The target is a carboxypeptidase regulatory-like domain-containing protein from a Flavobacteriales bacterium.

Target sequence: MHRPRSYMYAFLVMLSCITVLSGCYKEKPTKAAITVVDVNNKPVADATVRLYCNTTNCIVDVTEQTGSDGTANFDFKNNTEYMLFIEAYKGALKSSPNNYISLQERKTGSLTVMIK

Starting nanobody, numbered sequentially along the chain: QVQLVETGGGLVQAGGSLRLSCAASGNISSIRDMGWFRQAPGKQRELVAAILRKGNTLYADSVKGRFTISRDNTKGSVYLQMNSLKPEDTAVYYCAAFVRTGYGFEADYWGRGTQVTVSS

Here is the predicted structure of the unmutated complex.
């Protein structure tokens, strides 16, 4: 009787698809993408970018390096809002003080900062 | 499309207090963040404090613990309570509004500013 085995394979395939779909439906975290440029508006690789706050309801202090495209990417692993100061630097070159980014939950916030 | 008007500046002795107010008009439902910036003579404009629609706040280190930002979303207003004022707080204070994810110096809308002078 091949029909019962056919249903069993279809059921197992559906179970596998459910498992794969569960992985595909991962909740998007809050992210930031900070691009660092020089005074000529050219991307700066290997620059350090620090995002931080220091209020009682926000204790973020994270650091990433820019890649070859001049971008540092931050994944906060949760999907809450953030309002964070930005420091960007490479050697003696630094961004202006008190730059910040406002991040909405479940979205990627992007900002370009210049170091000089 | 958004207009910002600051009030509450003036002259005060060191150790004193001032409360700045900023009223937004126009398309206020589009505003995500509001904040206060200041600029002293010969210095770059700097962020003082910022606040999200949901009330999250950010303060410059130099004012943390002395200044409090607050927001009335129904009025489209933002306030800055400034306590324990120092001569170093002397500056023109600007209200700012952001309709995009924020850029520190690049607010979408600015007020004309209000002078705060702290005498020793």
């Amino acid at each position: 009787m091949h029909r019962p085995r056919s249903y069993m394979y279809a059921f197992l395939v559906m179970l596998s698809c459910i498992t794969v779909l569960s992985g595909c439906y991962k909740e998007k975290p809050t992210k930031a993408a900070i691009t660092v440029v020089d005074v000529n508006n050219k991307p700066v690789a290997d620059a350090t970018v620090r995002l931080y706050c220091n209020t009682t309801n926000c204790i973020v202090d994270v650091t990433e390096q820019t890649g070859s495209d001049g971008t540092a990417n931050f994944d906060f692993k949760n999907n809450t809002e953030y309002m964070l100061f930005i420091e960007a630097y490479k050697g003696a070159l630094k961004s202006s003080p008190n730059n910040y980014i406002s991040l909405q939950e479940r979205k990627t916030g992007s900002l370009t900062v210049m170091i000089k | 499309q958004v207009q910002l008007v600051e009030t509450g500046g003036g002259l005060v002795q060191a150790g004193g207090s001032l409360r700045l107010s900023c009223a937004a008009s126009g398309n206020i439902s589009s505003i995500r963040d509001m904040g206060w910036f200041r600029q002293a003579p010969g210095k770059q404009r700097e962020l003082v404090a910022a606040i999200l629609r949901k009330g999250n706040t950010l303060y410059a280190d130099s004012v943390k613990g002395r200044f409090t930002i607050s927001r009335d979303n129904t009025k489209g207003s933002v306030y800055l309570q400034m306590n324990s004022l120092k001569p170093e707080d002397t500056a023109v204070y600007y209200c700012a509004a952001f309709v995009r994810t924020g850029y520190g110096f690049e607010a979408d809308y600015w007020g004309r500013g209000t002078q705060v002078t702290v005498s020793s």

Every structure and binding effect described here is a computed prediction, not a measurement.

## Positions 52 and 58

The first mutant changes leucine 52 to serine and leucine 58 to tyrosine, both in CDR2. The pair is predicted to be neutral. The starting nanobody has no reliable docking position to compare with, and although Ser52 hydrogen-bonds to target Glu81 and Tyr58 rests on target Phe85, this brings no advantage. The starting sequence remains the working design.

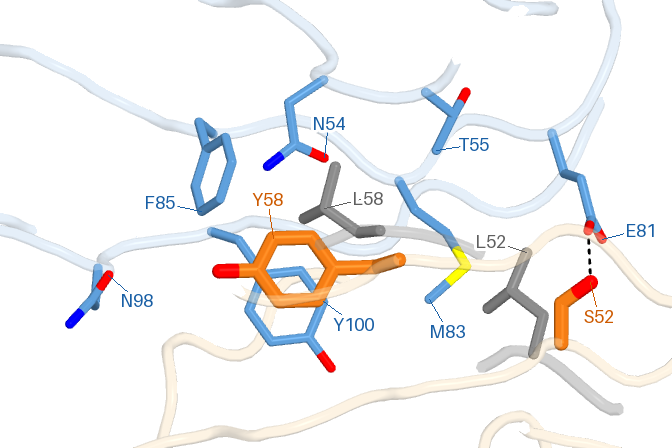
Leucine 52 to serine and leucine 58 to tyrosine near target Glu81, Met83 and Phe85, with old side chains gray, new ones orange and target residues blue. Throughout, dashed lines are the polar contacts of just the one model drawn; some don't hold up in repeat predictions, and the text doesn't count them.

## Position 103

In CDR3, tyrosine 103 to glycine is strongly favored by the calculation. A nanobody that had no dependable pose now docks, with Gly103 just grazing target Tyr100, Ile101, Ser102 and Leu111. Losing the bulky ring may let the loop lie against this strand. This mutant becomes the working design.

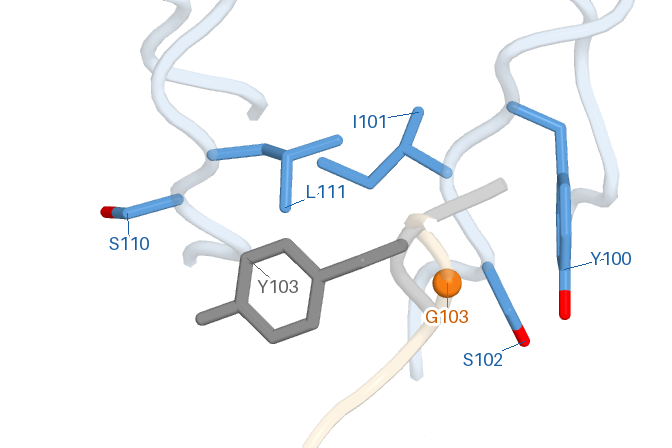
Tyrosine 103 to glycine, with target Tyr100, Ile101, Ser102 and Leu111.

## Positions 32 and 103

With arginine 32 to histidine in CDR1 and glycine 103 to isoleucine in CDR3, predicted affinity is lower. His32 still touches target Gln104 but lacks arginine's hydrogen bonds to it and to target Ser102. Ile103 finds no lasting contact, and the binder's Gly104 loses its backbone bond to target Tyr100. Either mutation could be responsible, and neither is kept.

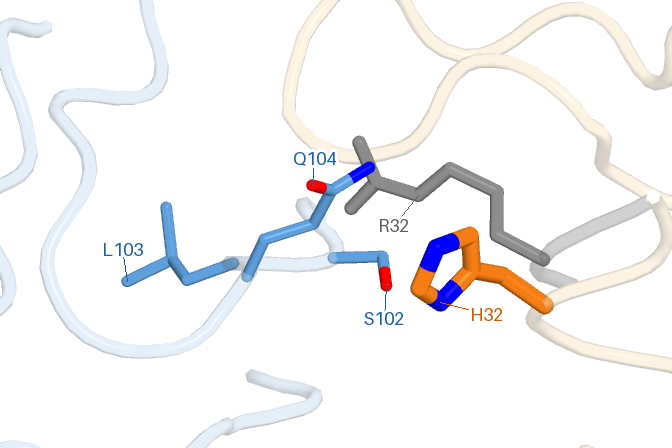
Arginine 32 to histidine, with target Ser102 and Gln104.

## Position 102

The modelled interface deteriorates when CDR3's glycine 102 is changed to aspartate. Glycine made a backbone hydrogen bond with target Ser102, whereas aspartate only brushes target Gly109. The pose shifts and several contacts with target Tyr100 disappear, suggesting that a charged group fits poorly along this strand.

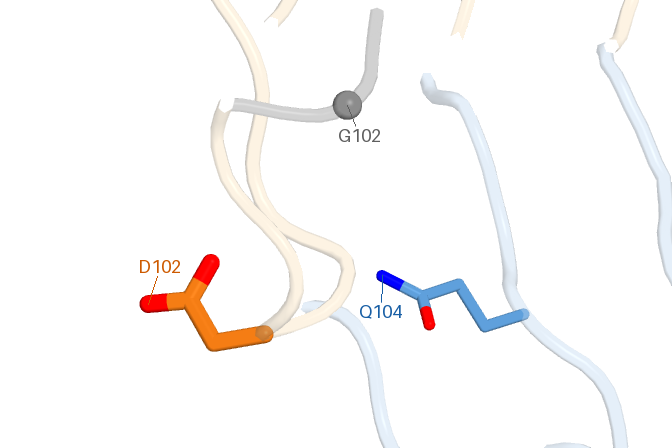
Glycine 102 to aspartate near target Gln104, with the old binder laid onto the new pose.

## Position 102 again

Glycine 102 to proline is predicted to be neutral. Proline preserves the backbone bond with target Ser102 and lays its nonpolar ring against target Ile101 and Leu111. A side chain is therefore tolerated here, perhaps provided the backbone pairing survives. The working design keeps glycine.

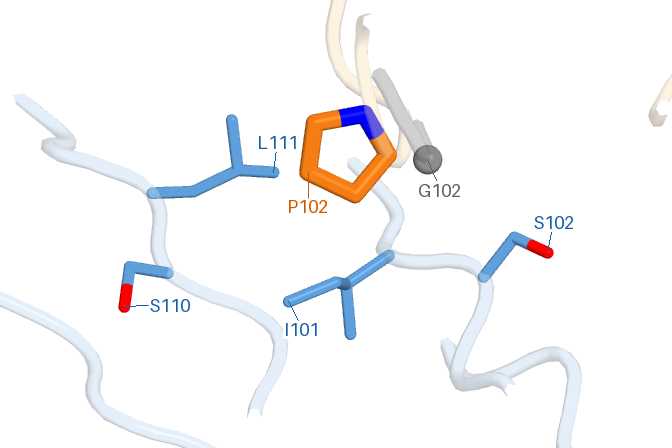
Glycine 102 to proline, with target Ile101, Ser102 and Leu111.

## Positions 58 and 59

Back in CDR2, leucine 58 to serine and tyrosine 59 to threonine together improve the modelled interface. Leu58 lay against target Met83, Phe85 and Tyr100. In a shifted pose, Ser58 touches target Cys53 and Phe85 and hydrogen-bonds to the backbone of target Met83.

Thr59 keeps tyrosine's backbone bond to target Asn54, adds bonds to the backbone of target Cys53 and Asn54, and contacts target Thr55. Small hydroxyl side chains seem to let CDR2 approach the target's main chain. Both mutations join the working design.

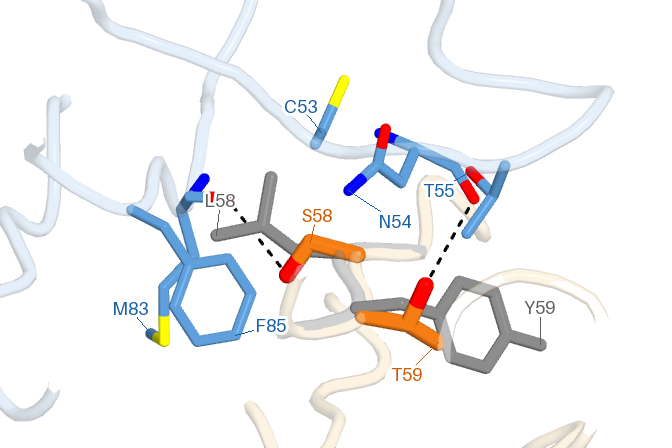
Leucine 58 to serine and tyrosine 59 to threonine near target Cys53, Asn54, Met83 and Phe85, with the old binder laid onto the new pose.

## Position 52

Leucine 52 to lysine, in CDR2, is strongly disfavored by the calculation. Leucine nestled against target Glu81, Tyr82 and Met83, but with lysine no reliable pose emerges. Despite the nearby glutamate, a positive charge appears to be a poor substitute for nonpolar packing.

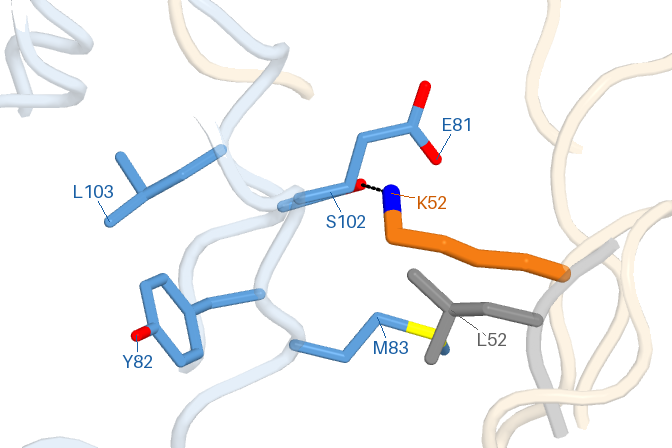
Leucine 52 to lysine, with target Glu81, Tyr82 and Met83.

## Position 58

Predicted affinity is much lower after serine 58 to threonine in CDR2. Threonine still bonds to the backbone of target Met83, but leans on that residue instead of target Cys53 and Phe85. The binder's Thr57 loses side-chain contacts with target Thr55, and its Thr59 no longer pairs with target Cys53. One extra methyl group may be enough to push the segment out of place.

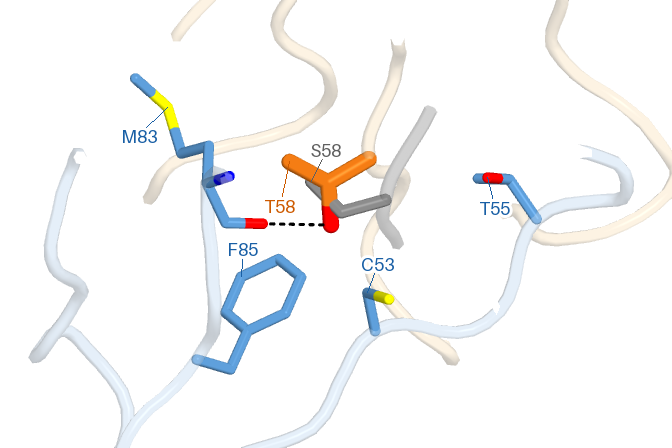
Serine 58 to threonine, with target Cys53, Thr55, Met83 and Phe85.

## Position 33

CDR1's aspartate 33 to glutamate is predicted to be highly deleterious. Aspartate sat near the like charge of target Glu81, while the longer glutamate reaches target Met83 and hydrogen-bonds to target Ser102. That looks attractive, but the binder's Arg53 and Lys54 lose their backbone bonds to target Glu81, which may matter more.

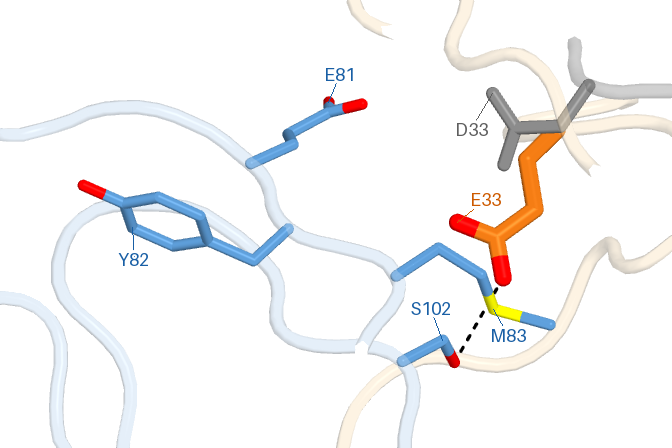
Aspartate 33 to glutamate, with target Glu81, Met83 and Ser102.

## Positions 101 and 106

This mutant combines threonine 101 to leucine with glutamate 106 to glutamine, both in CDR3. The modelled interface deteriorates sharply. Locally little changes: residue 101 still touches target Gln104, and residue 106 still skims target Tyr100. Some CDR2 contacts with target Cys53, Thr55 and Glu81 are lost, but the contacts do not reveal which mutation is responsible.

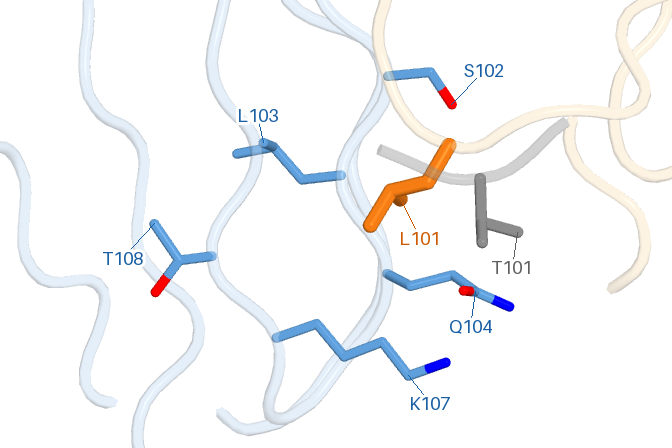
Threonine 101 to leucine near target Ser102 and Gln104, with the old binder laid onto the new pose.

## Positions 57 and 105

The calculation disfavors threonine 57 to lysine in CDR2 paired with phenylalanine 105 to tyrosine in CDR3. Thr57 bonded to target Thr55 and Asn57 through both backbone and hydroxyl, whereas lysine retains only its backbone bond and packing with target Thr55. Tyr105 loses phenylalanine's backbone bond to target Tyr100. Both sites give something up, so the cost cannot be assigned to one.

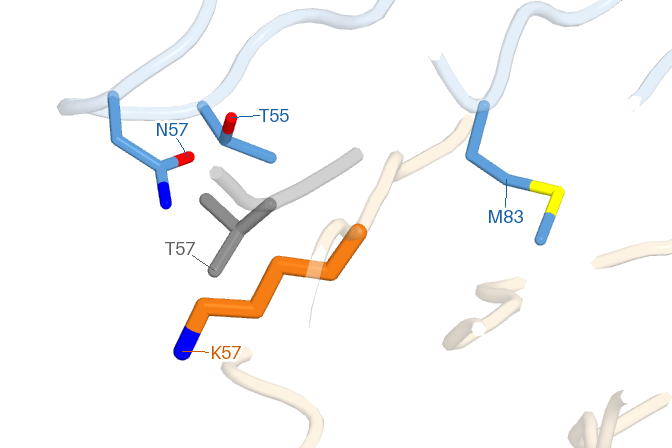
Threonine 57 to lysine, with target Thr55 and Asn57.

## Position 107

Alanine 107 to proline, late in CDR3, is predicted to be highly beneficial. Alanine had no lasting target contact and proline only grazes target Tyr100, so direct contacts hardly explain the gain. Proline restricts the backbone and may hold the loop in a shape suited to docking. It enters the working design.

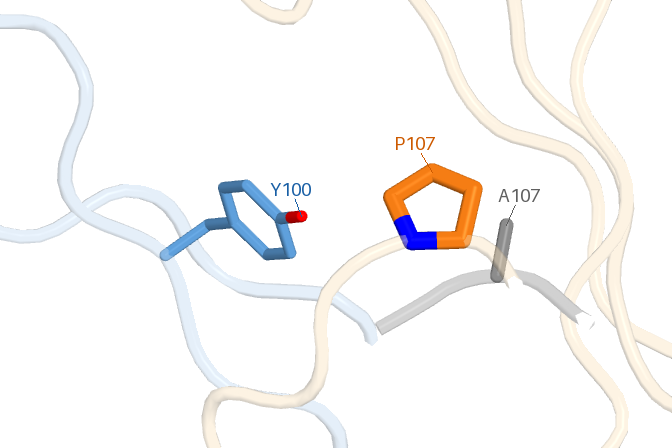
Alanine 107 to proline, with target Tyr100.

## Positions 55 and 105

When glycine 55 to leucine in CDR2 accompanies phenylalanine 105 to leucine in CDR3, predicted affinity is lower. Both positions keep their backbone bonds, to target Asn57 and Tyr100 respectively, and Leu105 adds contact with target Ser102. The contacts leave the decline unexplained, though replacing a loop glycine can strain the backbone.

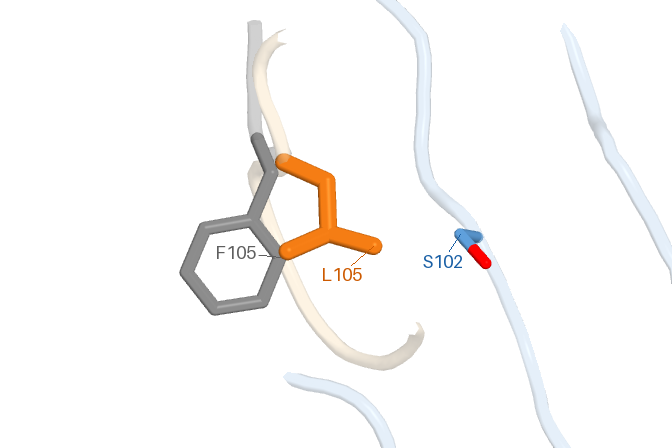
Phenylalanine 105 to leucine, with target Ser102.

## Back to position 52

Changing CDR2's leucine 52 to glutamate makes the modelled interface deteriorate severely. The packing against target Glu81, Tyr82 and Met83 gives way to an uncertain pose. Repulsion from target Glu81 may contribute, but lysine had the same effect, so losing the nonpolar fit is the likelier common cause.

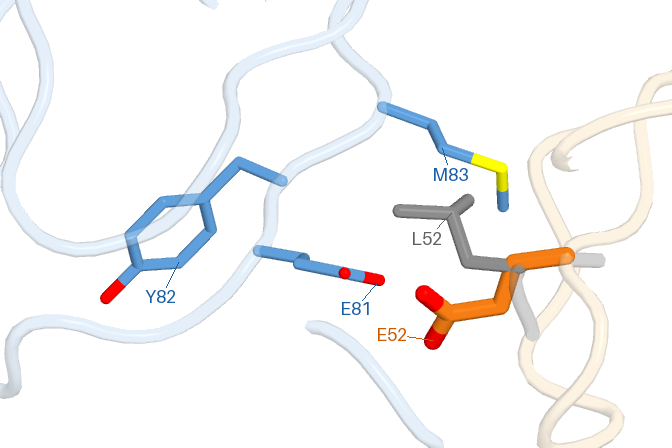
Leucine 52 to glutamate, with target Glu81, Tyr82 and Met83.

## Position 101

On its own, threonine 101 to leucine in CDR3 is predicted to be deleterious. In the current working design, Thr101 hydrogen-bonds to target Gln104 through both backbone and side chain. Leucine has no hydroxyl and makes only glancing contact, suggesting that this spot suits a small polar residue.

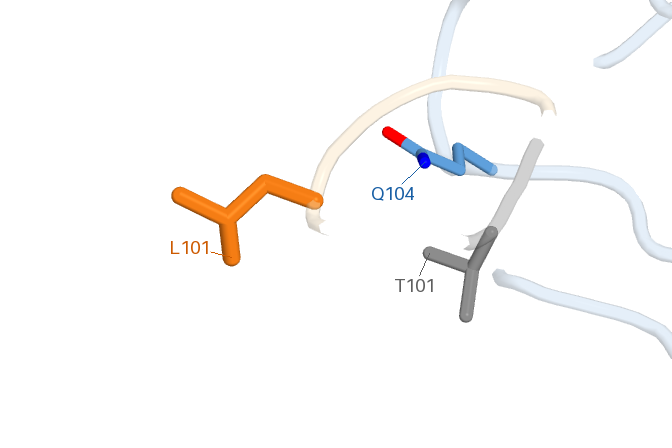
Threonine 101 to leucine near target Gln104, with the old binder laid onto the new pose.

## Position 33 again

The calculation disfavors aspartate 33 to alanine in CDR1. Alanine removes the like charge beside target Glu81 and lightly touches target Met83. Yet, as with glutamate, the binder's Arg53 and Lys54 lose their backbone bonds to target Glu81. Aspartate may help position CDR2 despite its apparent charge conflict.

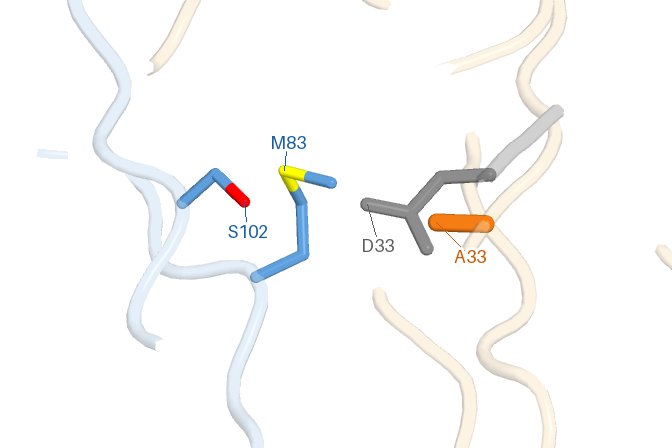
Aspartate 33 to alanine, with target Met83 and Ser102.

## Position 59

Predicted affinity is far lower with threonine 59 to tyrosine, which restores the starting CDR2 residue. Tyrosine still touches target Thr55 but loses the hydrogen bonds to target Cys53 and Asn54, and the binder's Ser58 lifts off target Cys53 and Phe85. Threonine thus matters in its own right, probably because it is compact enough to allow backbone pairing.

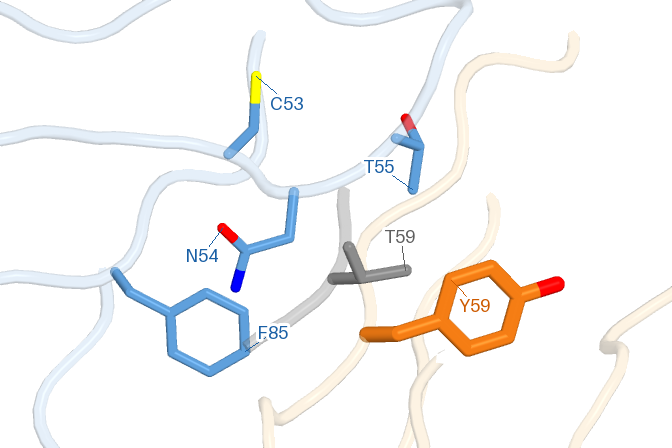
Threonine 59 to tyrosine, with target Cys53, Asn54, Thr55 and Phe85.

## Position 52 revisited

Leucine 52 to tryptophan, in CDR2, is predicted to be strongly deleterious. Where leucine fitted against target Glu81, Tyr82 and Met83, the large ring leaves the nanobody without a dependable pose. Hydrophobicity alone seems insufficient, and size and shape probably count too.

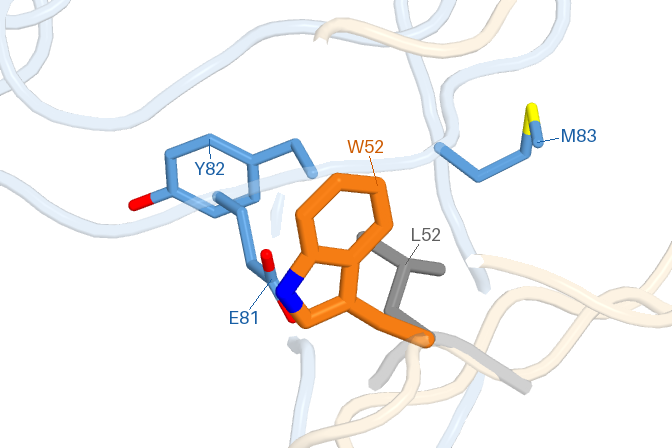
Leucine 52 to tryptophan near target Glu81, Tyr82 and Met83, with the mutant laid onto the earlier design's pose.

## Position 98

In CDR3, phenylalanine 98 to glutamine is heavily disfavored by the calculation. The ring lay against target Met83 and Tyr100, while polar glutamine holds no lasting contact. The binder's Phe105 takes over that packing but gives up its backbone bond to target Tyr100. This patch appears to call for a hydrophobic partner at position 98.

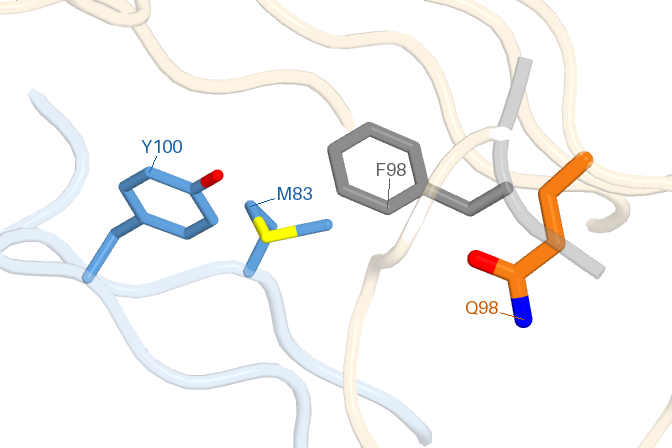
Phenylalanine 98 to glutamine, with target Met83 and Tyr100.

## The resulting design

The best design carries leucine 58 to serine, tyrosine 59 to threonine, tyrosine 103 to glycine and alanine 107 to proline. The calculation favors it strongly over the start and models its interface with confidence.

Final sequence: QVQLVETGGGLVQAGGSLRLSCAASGNISSIRDMGWFRQAPGKQRELVAAILRKGNTSTADSVKGRFTISRDNTKGSVYLQMNSLKPEDTAVYYCAAFVRTGGGFEPDYWGRGTQVTVSS

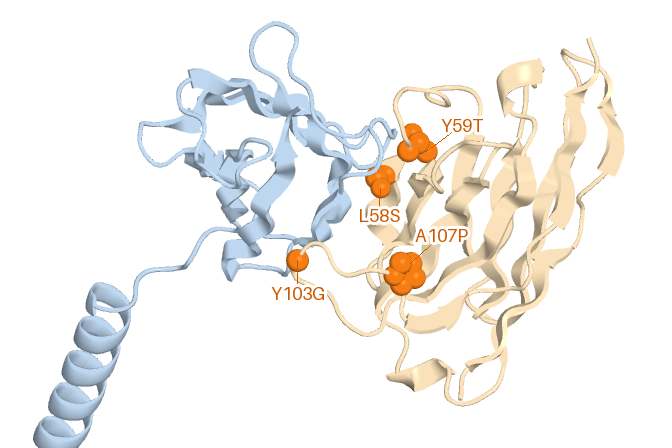
The whole final complex, with the target pale blue, the binder pale orange and side chains that differ from the start as orange spheres.

## What this target wants

The predictions favor nonpolar cover for target Tyr82, Met83, Phe85 and Tyr100. The binder's Leu52 and Phe98 are central to this, joined by framework residues Phe37 and Leu47.

Alongside that patch, they favor small hydroxyl residues: Thr57, Ser58 and Thr59 against the target's Cys53 to Asn57 loop and Met83 backbone, and Thr101 against target Gln104. The binder's Arg53 and Lys54 hold target Glu81 through their backbones, apparently helped by Asp33. In CDR3, the preference is for glycine at 103, glycine or proline at 102 and proline at 107.

The calculations argue against charge or a large ring at binder position 52, extra bulk at 58 or 59, glutamine at 98, leucine at 101 and aspartate at 102. They also warn against replacing Asp33 merely because it sits near a like charge.